# Side-chain changes in a minibinder against phosphoribosylpyrophosphate synthetase

The target is phosphoribosylpyrophosphate synthetase from Chitinophagaceae.

Target sequence: MKSFPTLIDALADVKSRGYTEDFSVEPSCLYCGDLDLRLYPEEFHIDEVYRFEEDSNPEDSAVLYAISSSTGVKGTLVDGYGAYAENMNFELAKKLSTHGSQN

Starting binder sequence: PPMTPEERLVRIAYIIALVKAMAIAKKLKKAKEVKERIRKIKRENDPRTLEEVAAVFRQYIKAIEEALQ

Here is the predicted structure of the unmutated complex.
Amino acid sequence: MKSFPTLIDALADVKSRGYTEDFSVEPSCLYCGDLDLRLYPEEFHIDEVYRFEEDSNPEDSAVLYAISSSTGVKGTLVDGYGAYAENMNFELAKKLSTHGSQN
Amino acid sequence: PPMTPEERLVRIAYIIALVKAMAIAKKLKKAKEVKERIRKIKRENDPRTLEEVAAVFRQYIKAIEEALQ
């Protein structure tokens, strides 16, 4: 398992391993703008999670997810200090909080 | 409500068709133009059967072929 000193370092490494799409959050799904494609919780897997926390300023914390689907979509999702929390429904939030990493 | 197995298969085929077409398109000299044409075809279609997915995929392939001329 790798660790990285910064979000930028982690993002570069994850992208170099094929996670090249950029995801954003919609209420019930992840959106991939390059493909104009929505992936619902049952359609993707969270392969890796990297957290970057600031002890002196928790509002600068971020989470990087490396995400893939069995249909060949691979990309990253960056969530700065929970900015997406108010945009998610329960199903999506539950999956992102539990990592989906069982296997 | 959860998808039926048949609906799930159509969804999977639809995503695979899009991903494969986009992978081909991004290697072309006119990659940006062809990818935007594929996005337009995608926005204009809502395939609900495997036959309809195949028809949409043929439209993606035609856009790619035209860019090769």
């Amino acid at each position: 398992m790798k660790s990285f000193p910064t979000l930028i370092d982690a993002l570069a490494d994850v992208k170099s391993r094929g996670y090249t799409e950029d995801f954003s959050v919609e209420p019930s799904c992840l959106y991939c703008g390059d493909l104009d494609l929505r992936l619902y919780p049952e359609e993707f897997h969270i392969d890796e999670v990297y957290r970057f926390e600031e002890d002196s300023n928790p509002e600068d914390s971020a989470v990087l997810y490396a995400i893939s689907s069995s249909t060949g979509v691979k990309g990253t999702l960056v969530d700065g200090y929970g900015a997406y929390a108010e945009n998610m429904n329960f199903e999506l939030a539950k999956k992102l909080s539990t990592h989906g990493s069982q296997n | 409500p959860p998808m039926t197995p048949e609906e799930r298969l159509v969804r999977i085929a639809y995503i695979i068709a899009l991903v494969k077409a986009m992978a081909i398109a991004k290697k072309l000299k006119k990659a940006k133009e062809v990818k935007e044409r594929i996005r337009k075809i995608k926005r204009e279609n809502d395939p609900r059967t495997l036959e309809e997915v195949a028809a949409v995929f043929r439209q993606y392939i035609k856009a790619i072929e035209e860019a090769l001329q």

Every structure and binding outcome here is a computational prediction, and none comes from an experiment.

## The binder's three helices

Q: The first step is R39Y, in helix 2 of the binder. Does it reduce predicted affinity for the target?

A: Yes, it reduces predicted affinity, so the starting design remains the parent sequence. Neither design can be placed on the target with confidence, so contacts cannot tell us whether the lost charge or the added ring is responsible.

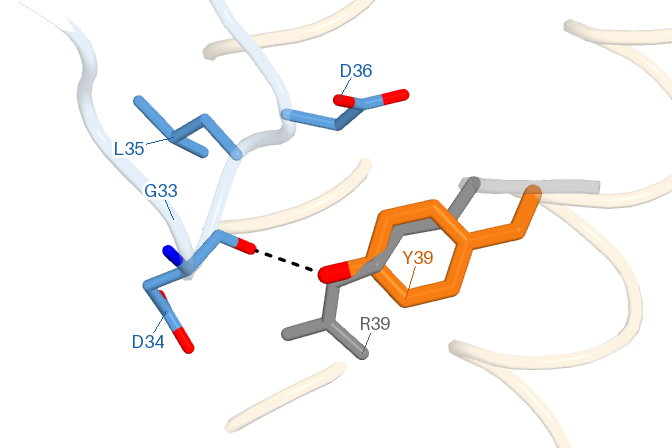
R39Y near target Asp34, Leu35 and Asp36, with the old side chain in gray, the new one in orange and target residues in blue. Only one of the repeated predictions is pictured each time, with dashes for its possible hydrogen bonds; some don't hold up in repeat predictions, and the text doesn't count them.

Q: May I ask whether V19H, in helix 1, loosens the binder's modelled hold?

A: Yes, the modelled hold is reduced, and Val19 stays. A small nonpolar side chain gives way to a larger, polar ring, but there is no reliable binding arrangement in which to trace the effect.

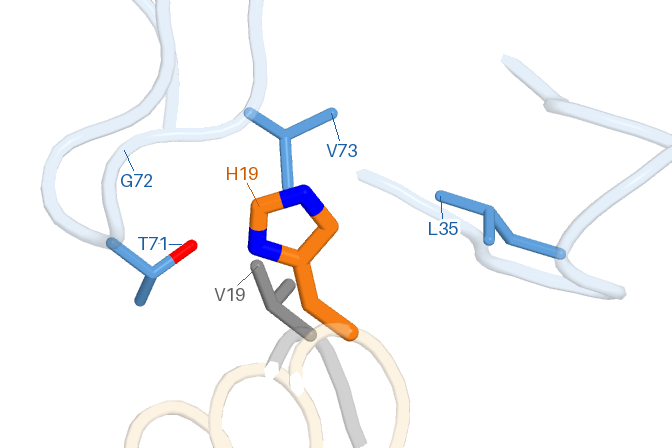
V19H with target Leu35, Thr71, Gly72 and Val73.

Q: Is the R11E variant, also changed in helix 1, predicted to bind worse than the parent sequence?

A: Yes, it is predicted to be worse. Its placement is uncertain, though reversing the charge could be unfavorable if this position lies near the target's acidic Glu43.

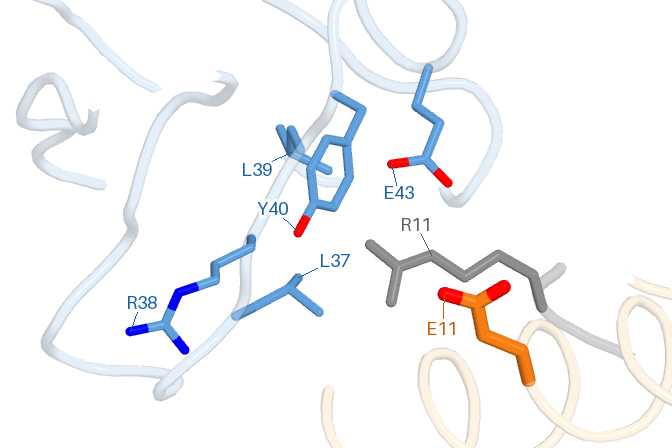
R11E with target Arg38, Tyr40 and Glu43.

Q: Does R11K improve computed recognition of the target?

A: No, computed recognition worsens, again with no dependable contacts to inspect. Lysine keeps the positive charge, which suggests that arginine's longer reach or its flat, hydrogen-bonding guanidinium group also matters.

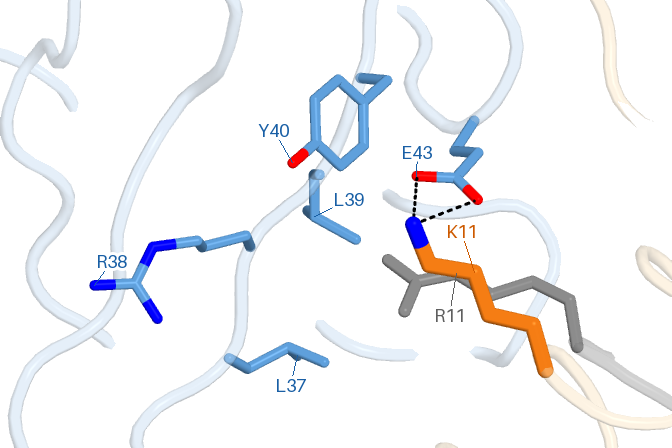
R11K with target Arg38, Tyr40 and Glu43.

Q: Does R58K, in helix 3, reduce the binder's predicted affinity?

A: No, it leaves predicted affinity about as it is, and the change is not kept. The binder's Lys58 makes no consistent contact with the target, which fits an exchange of similar residues away from the interface.

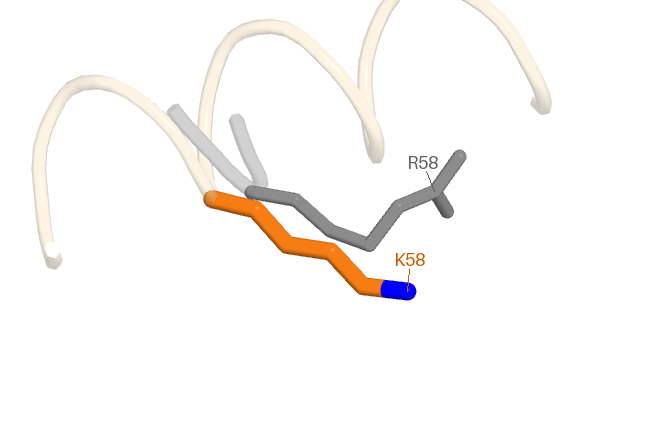
R58K, with no target residue near enough to be drawn.

Q: And does K35R, in helix 2, weaken the modelled hold on the target?

A: No, the modelled hold is essentially unaffected, and Lys35 stays. The new arginine forms a salt bridge with target Asp34. The parent sequence has no trustworthy placement for comparison, but its lysine carries the same charge and might serve equally well.

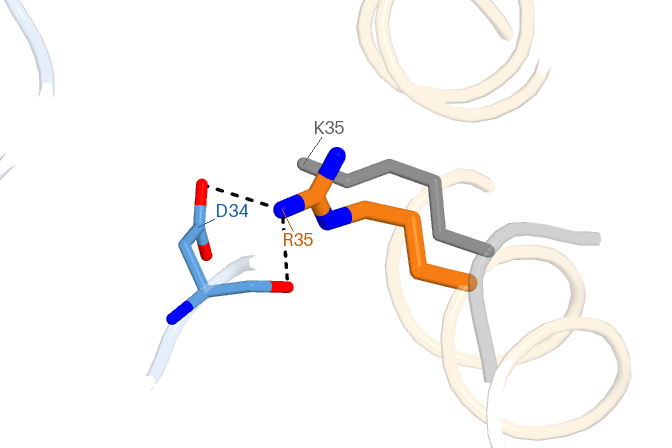
K35R with target Asp34.

Q: Back in helix 1, is the R11N variant expected to bind worse than the parent sequence?

A: Yes, worse binding is expected, and the complex remains poorly defined. Asparagine is short and neutral. With acidic, basic and neutral replacements all falling behind, we can infer a preference for arginine itself at binder position 11.

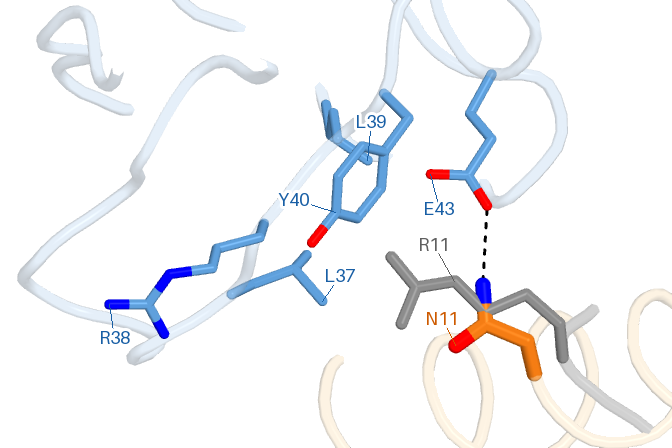
R11N with target Arg38, Tyr40 and Glu43.

## Along the face of helix 1

Q: Does K26R confer better predicted recognition of the target?

A: Yes, predicted recognition improves, and this variant becomes the parent sequence. Where the Lys26 design has no reliable placement, the binder's Arg26 forms salt bridges with target Glu21 and Asp34. The charge is unchanged, so the likely advantage is geometry: a guanidinium group offers hydrogen bonds in several directions and can engage neighboring carboxylates together.

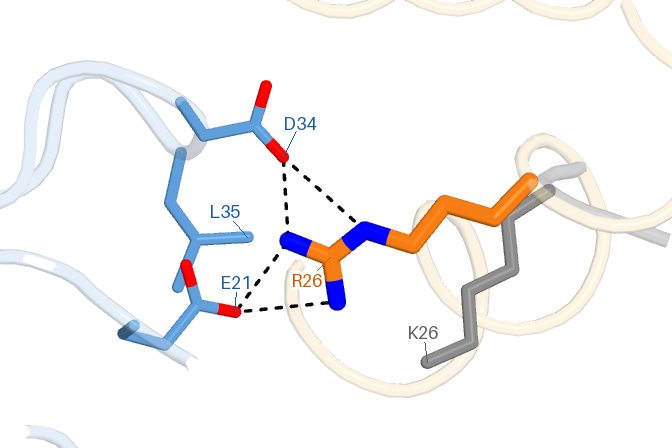
K26R with target Glu21, Asp34 and Leu35.

Q: With Arg26 in place, does V19Y reduce the binder's computed affinity?

A: Yes, computed affinity falls sharply. In the parent sequence, Val19 just grazes target Leu35, Thr71, Gly72 and Val73, whereas the tyrosine variant cannot be positioned with confidence. Histidine and tyrosine both fare badly here, which suggests that the space is too tight for a ring.

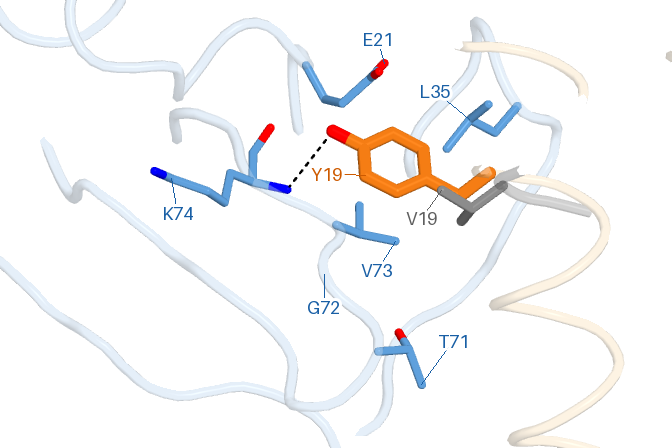
V19Y with target Glu21, Leu35, Thr71, Gly72 and Val73.

Q: Would you say that L18F reduces the binder's predicted hold?

A: Yes, the predicted hold is reduced. The binder's Leu18 rests against target Leu37, and with phenylalanine the binding arrangement becomes uncertain. Both side chains are hydrophobic, so the difficulty is probably the size or rigid shape of the ring.

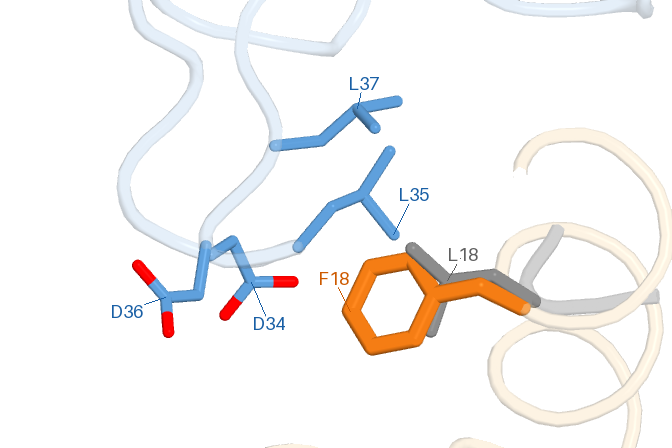
L18F laid onto the pose of the parent sequence, with target Leu35, Asp36 and Leu37.

Q: Is the I12A variant modelled as a worse binder than the parent sequence?

A: No, it is modelled as far better, and I12A joins K26R in the parent sequence. The binder's Ile12 presses against target Thr71, while Ala12 only brushes it. Less contact can be an advantage: the bulky isoleucine may prop the helix away from the target, and alanine may let its neighbors settle. Alanine also favors helix formation, which could contribute.

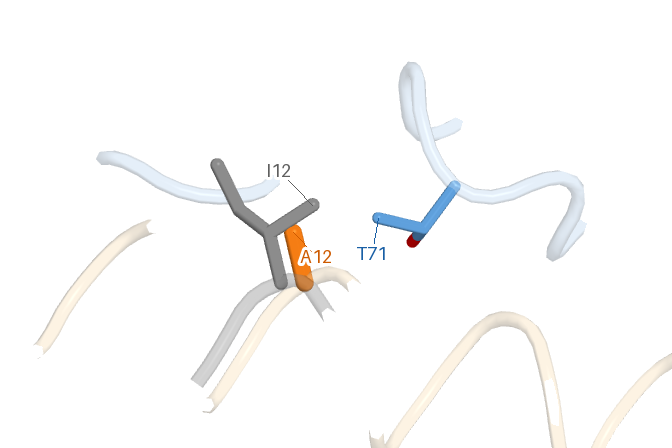
I12A with target Thr71.

## Around the target's Leu35, Asp36 and Leu37

Q: Does K42N, in helix 2, improve predicted recognition?

A: No, predicted recognition is about the same, and Lys42 stays. The lysine makes a hydrogen bond to the backbone of target Asp36 and lies against target Leu37. Asparagine keeps the hydrogen bond but gives up the packing, so neither that packing nor the positive charge appears essential.

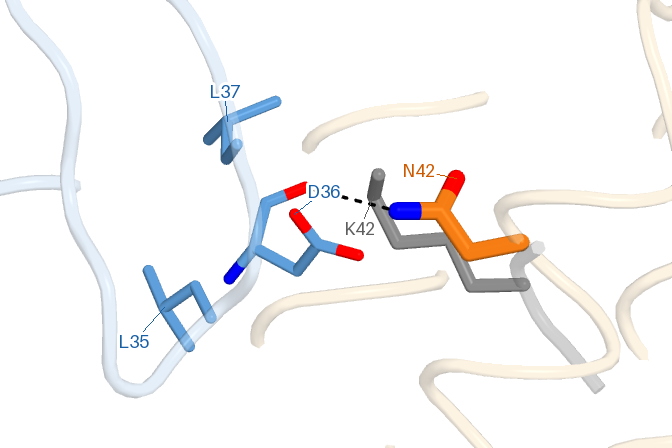
K42N with target Leu35, Asp36 and Leu37.

Q: Does M22Y, in helix 1, reduce the expected affinity?

A: Yes, it greatly reduces the expected affinity. The binder's Met22 packs against target Leu35, and tyrosine touches both Leu35 and Asp34. Contacts shift in helix 2 as well: binder Lys42 gains a salt bridge with target Asp36 but loses its packing against Leu37, and binder Arg39 no longer rests on Asp36. The stiff ring seems to disturb a fit that flexible methionine allows, and the new contacts do not compensate.

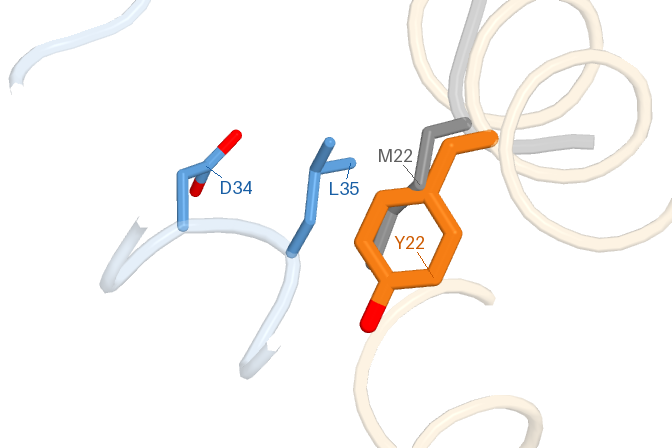
M22Y with target Asp34 and Leu35.

Q: If I may ask, does K42E loosen the binder's computed hold?

A: Yes, the computed hold is much weaker. The parent sequence's hydrogen bond to target Asp36 and packing against Leu37 give way to a complex with no reliable arrangement. Since neutral asparagine is tolerated here, the probable cause is the negative charge brought close to the target's Asp36.

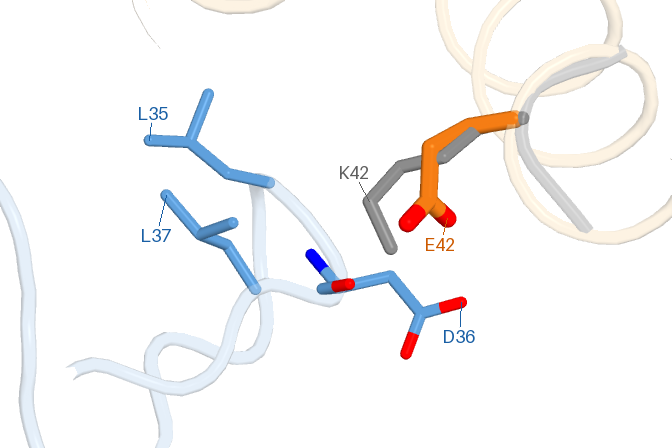
K42E laid onto the pose of the parent sequence, with target Leu35, Asp36 and Leu37.

## Helix 1 and the target's Thr71 loop

Q: Is the Y14F variant predicted to be worse at binding than the parent sequence?

A: No, it is predicted to be better, and the parent sequence now carries K26R, I12A and Y14F. Neither tyrosine nor phenylalanine at binder position 14 touches the target consistently, so the contacts do not explain why removing the hydroxyl helps.

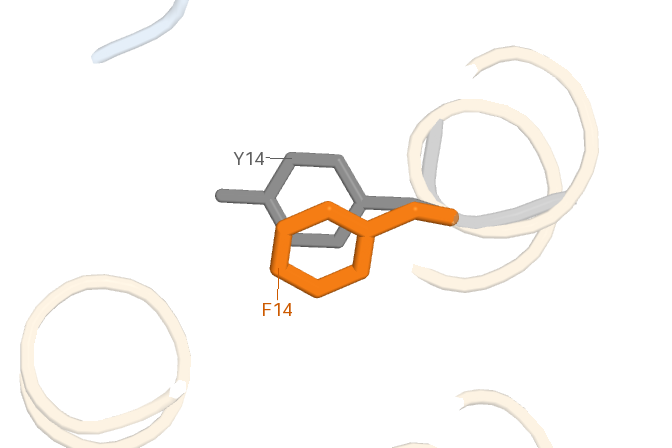
Y14F, with no target residue near enough to be drawn.

Q: Does I15T confer improved recognition in the modelled complex?

A: No, modelled recognition becomes far worse. Isoleucine and threonine both contact target Leu37 and Thr71, so the partners alone do not account for the drop. Threonine is smaller and polar, and it plausibly fills the space less well while putting a hydroxyl against a nonpolar surface.

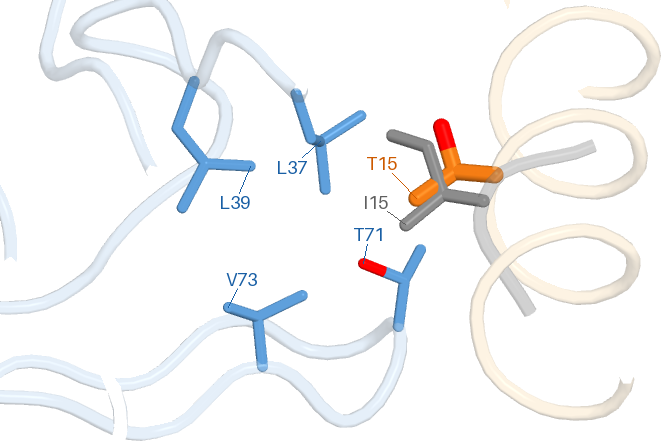
I15T with target Leu37, Leu39, Thr71 and Val73.

Q: Does A12L reduce the binder's predicted affinity?

A: Yes, predicted affinity drops by a large margin. Like alanine, leucine only skims target Thr71, but farther along the helix the binder's Val19 loses its packing against target Gly72. Both leucine and isoleucine do much worse than alanine, supporting the inference that bulk at position 12 upsets how the helix sits.

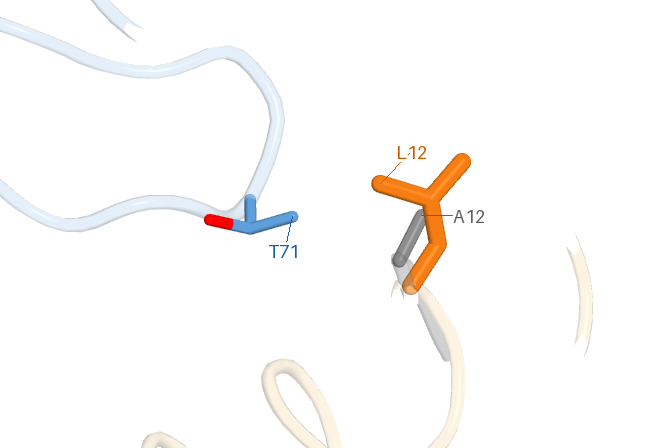
A12L with target Thr71.

## Helix 2 and the target's Asp34

Q: Might I ask whether R39N reduces the predicted hold on the target?

A: Yes, the predicted hold is greatly reduced. The binder's Arg39 hydrogen-bonds to the backbone of target Asp34, forms a salt bridge with its side chain and lies against target Asp36. Asparagine retains only the backbone hydrogen bond. Taken with the R39Y step, this suggests that the position needs length and positive charge together.

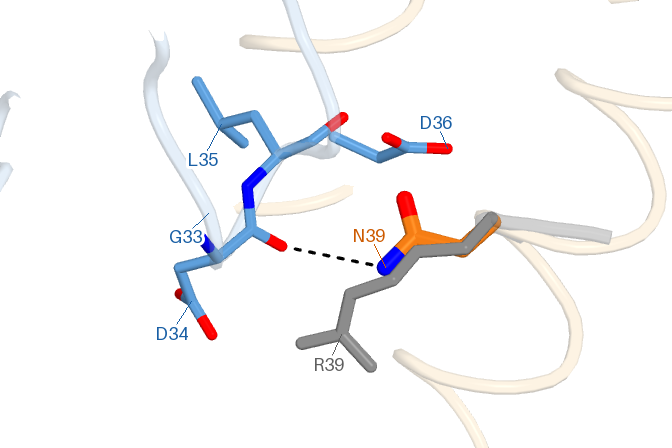
R39N with target Asp34, Leu35 and Asp36.

## The whole interface

The best design carries I12A, Y14F and K26R. It is predicted to bind far better than the starting design, and its interface is modelled with confidence.

Final binder sequence: PPMTPEERLVRAAFIIALVKAMAIARKLKKAKEVKERIRKIKRENDPRTLEEVAAVFRQYIKAIEEALQ

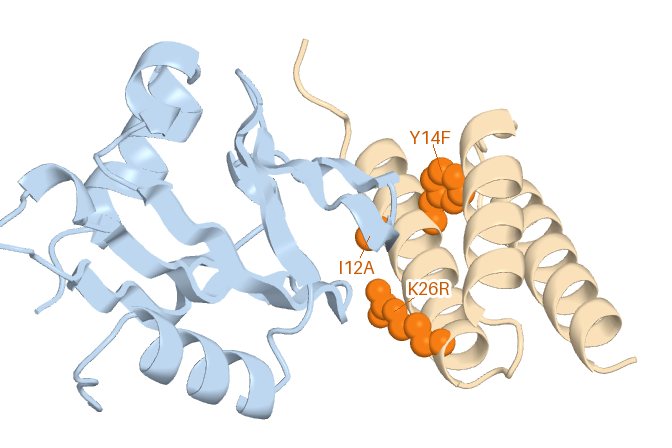
The final complex, with the target in pale blue, the binder in pale orange and the side chains that differ from the start as orange spheres.

The predictions favor a binder that meets this target's acidic residues with long, positively charged side chains. Arginine is preferred over the alternatives tried at binder positions 11, 26 and 39. Arg11 pairs with target Glu43, packs against it and Tyr40, and hydrogen-bonds to the backbone of target Arg38. Arg26 bridges target Glu21 and Asp34, while Arg39 engages target Asp34 and Asp36.

Some neighboring positions look more forgiving. Either lysine or arginine at binder position 35 pairs with target Asp34, and either lysine or asparagine at position 42 supplies the hydrogen bond to the backbone of target Asp36. The binder's Arg43 adds a salt bridge to that same aspartate, though no step tests its importance.

Along helix 1, the predictions favor nonpolar side chains without rings at the packing positions. Binder Ile15 meets target Leu37 and Thr71, Leu18 meets target Leu37, Val19 meets target Gly72, and Met22 meets target Leu35. The binder's untested Ile16 also lies against target Thr71. Position 12 does best with a small alanine, and position 14 prefers phenylalanine to tyrosine for reasons the contacts leave open.

For predicted binding, the things to avoid in the binder are rings at positions 18, 19 and 22, bulk at 12, a small polar residue at 15, a negative charge at 42, and the loss of arginine at 11, 26 or 39.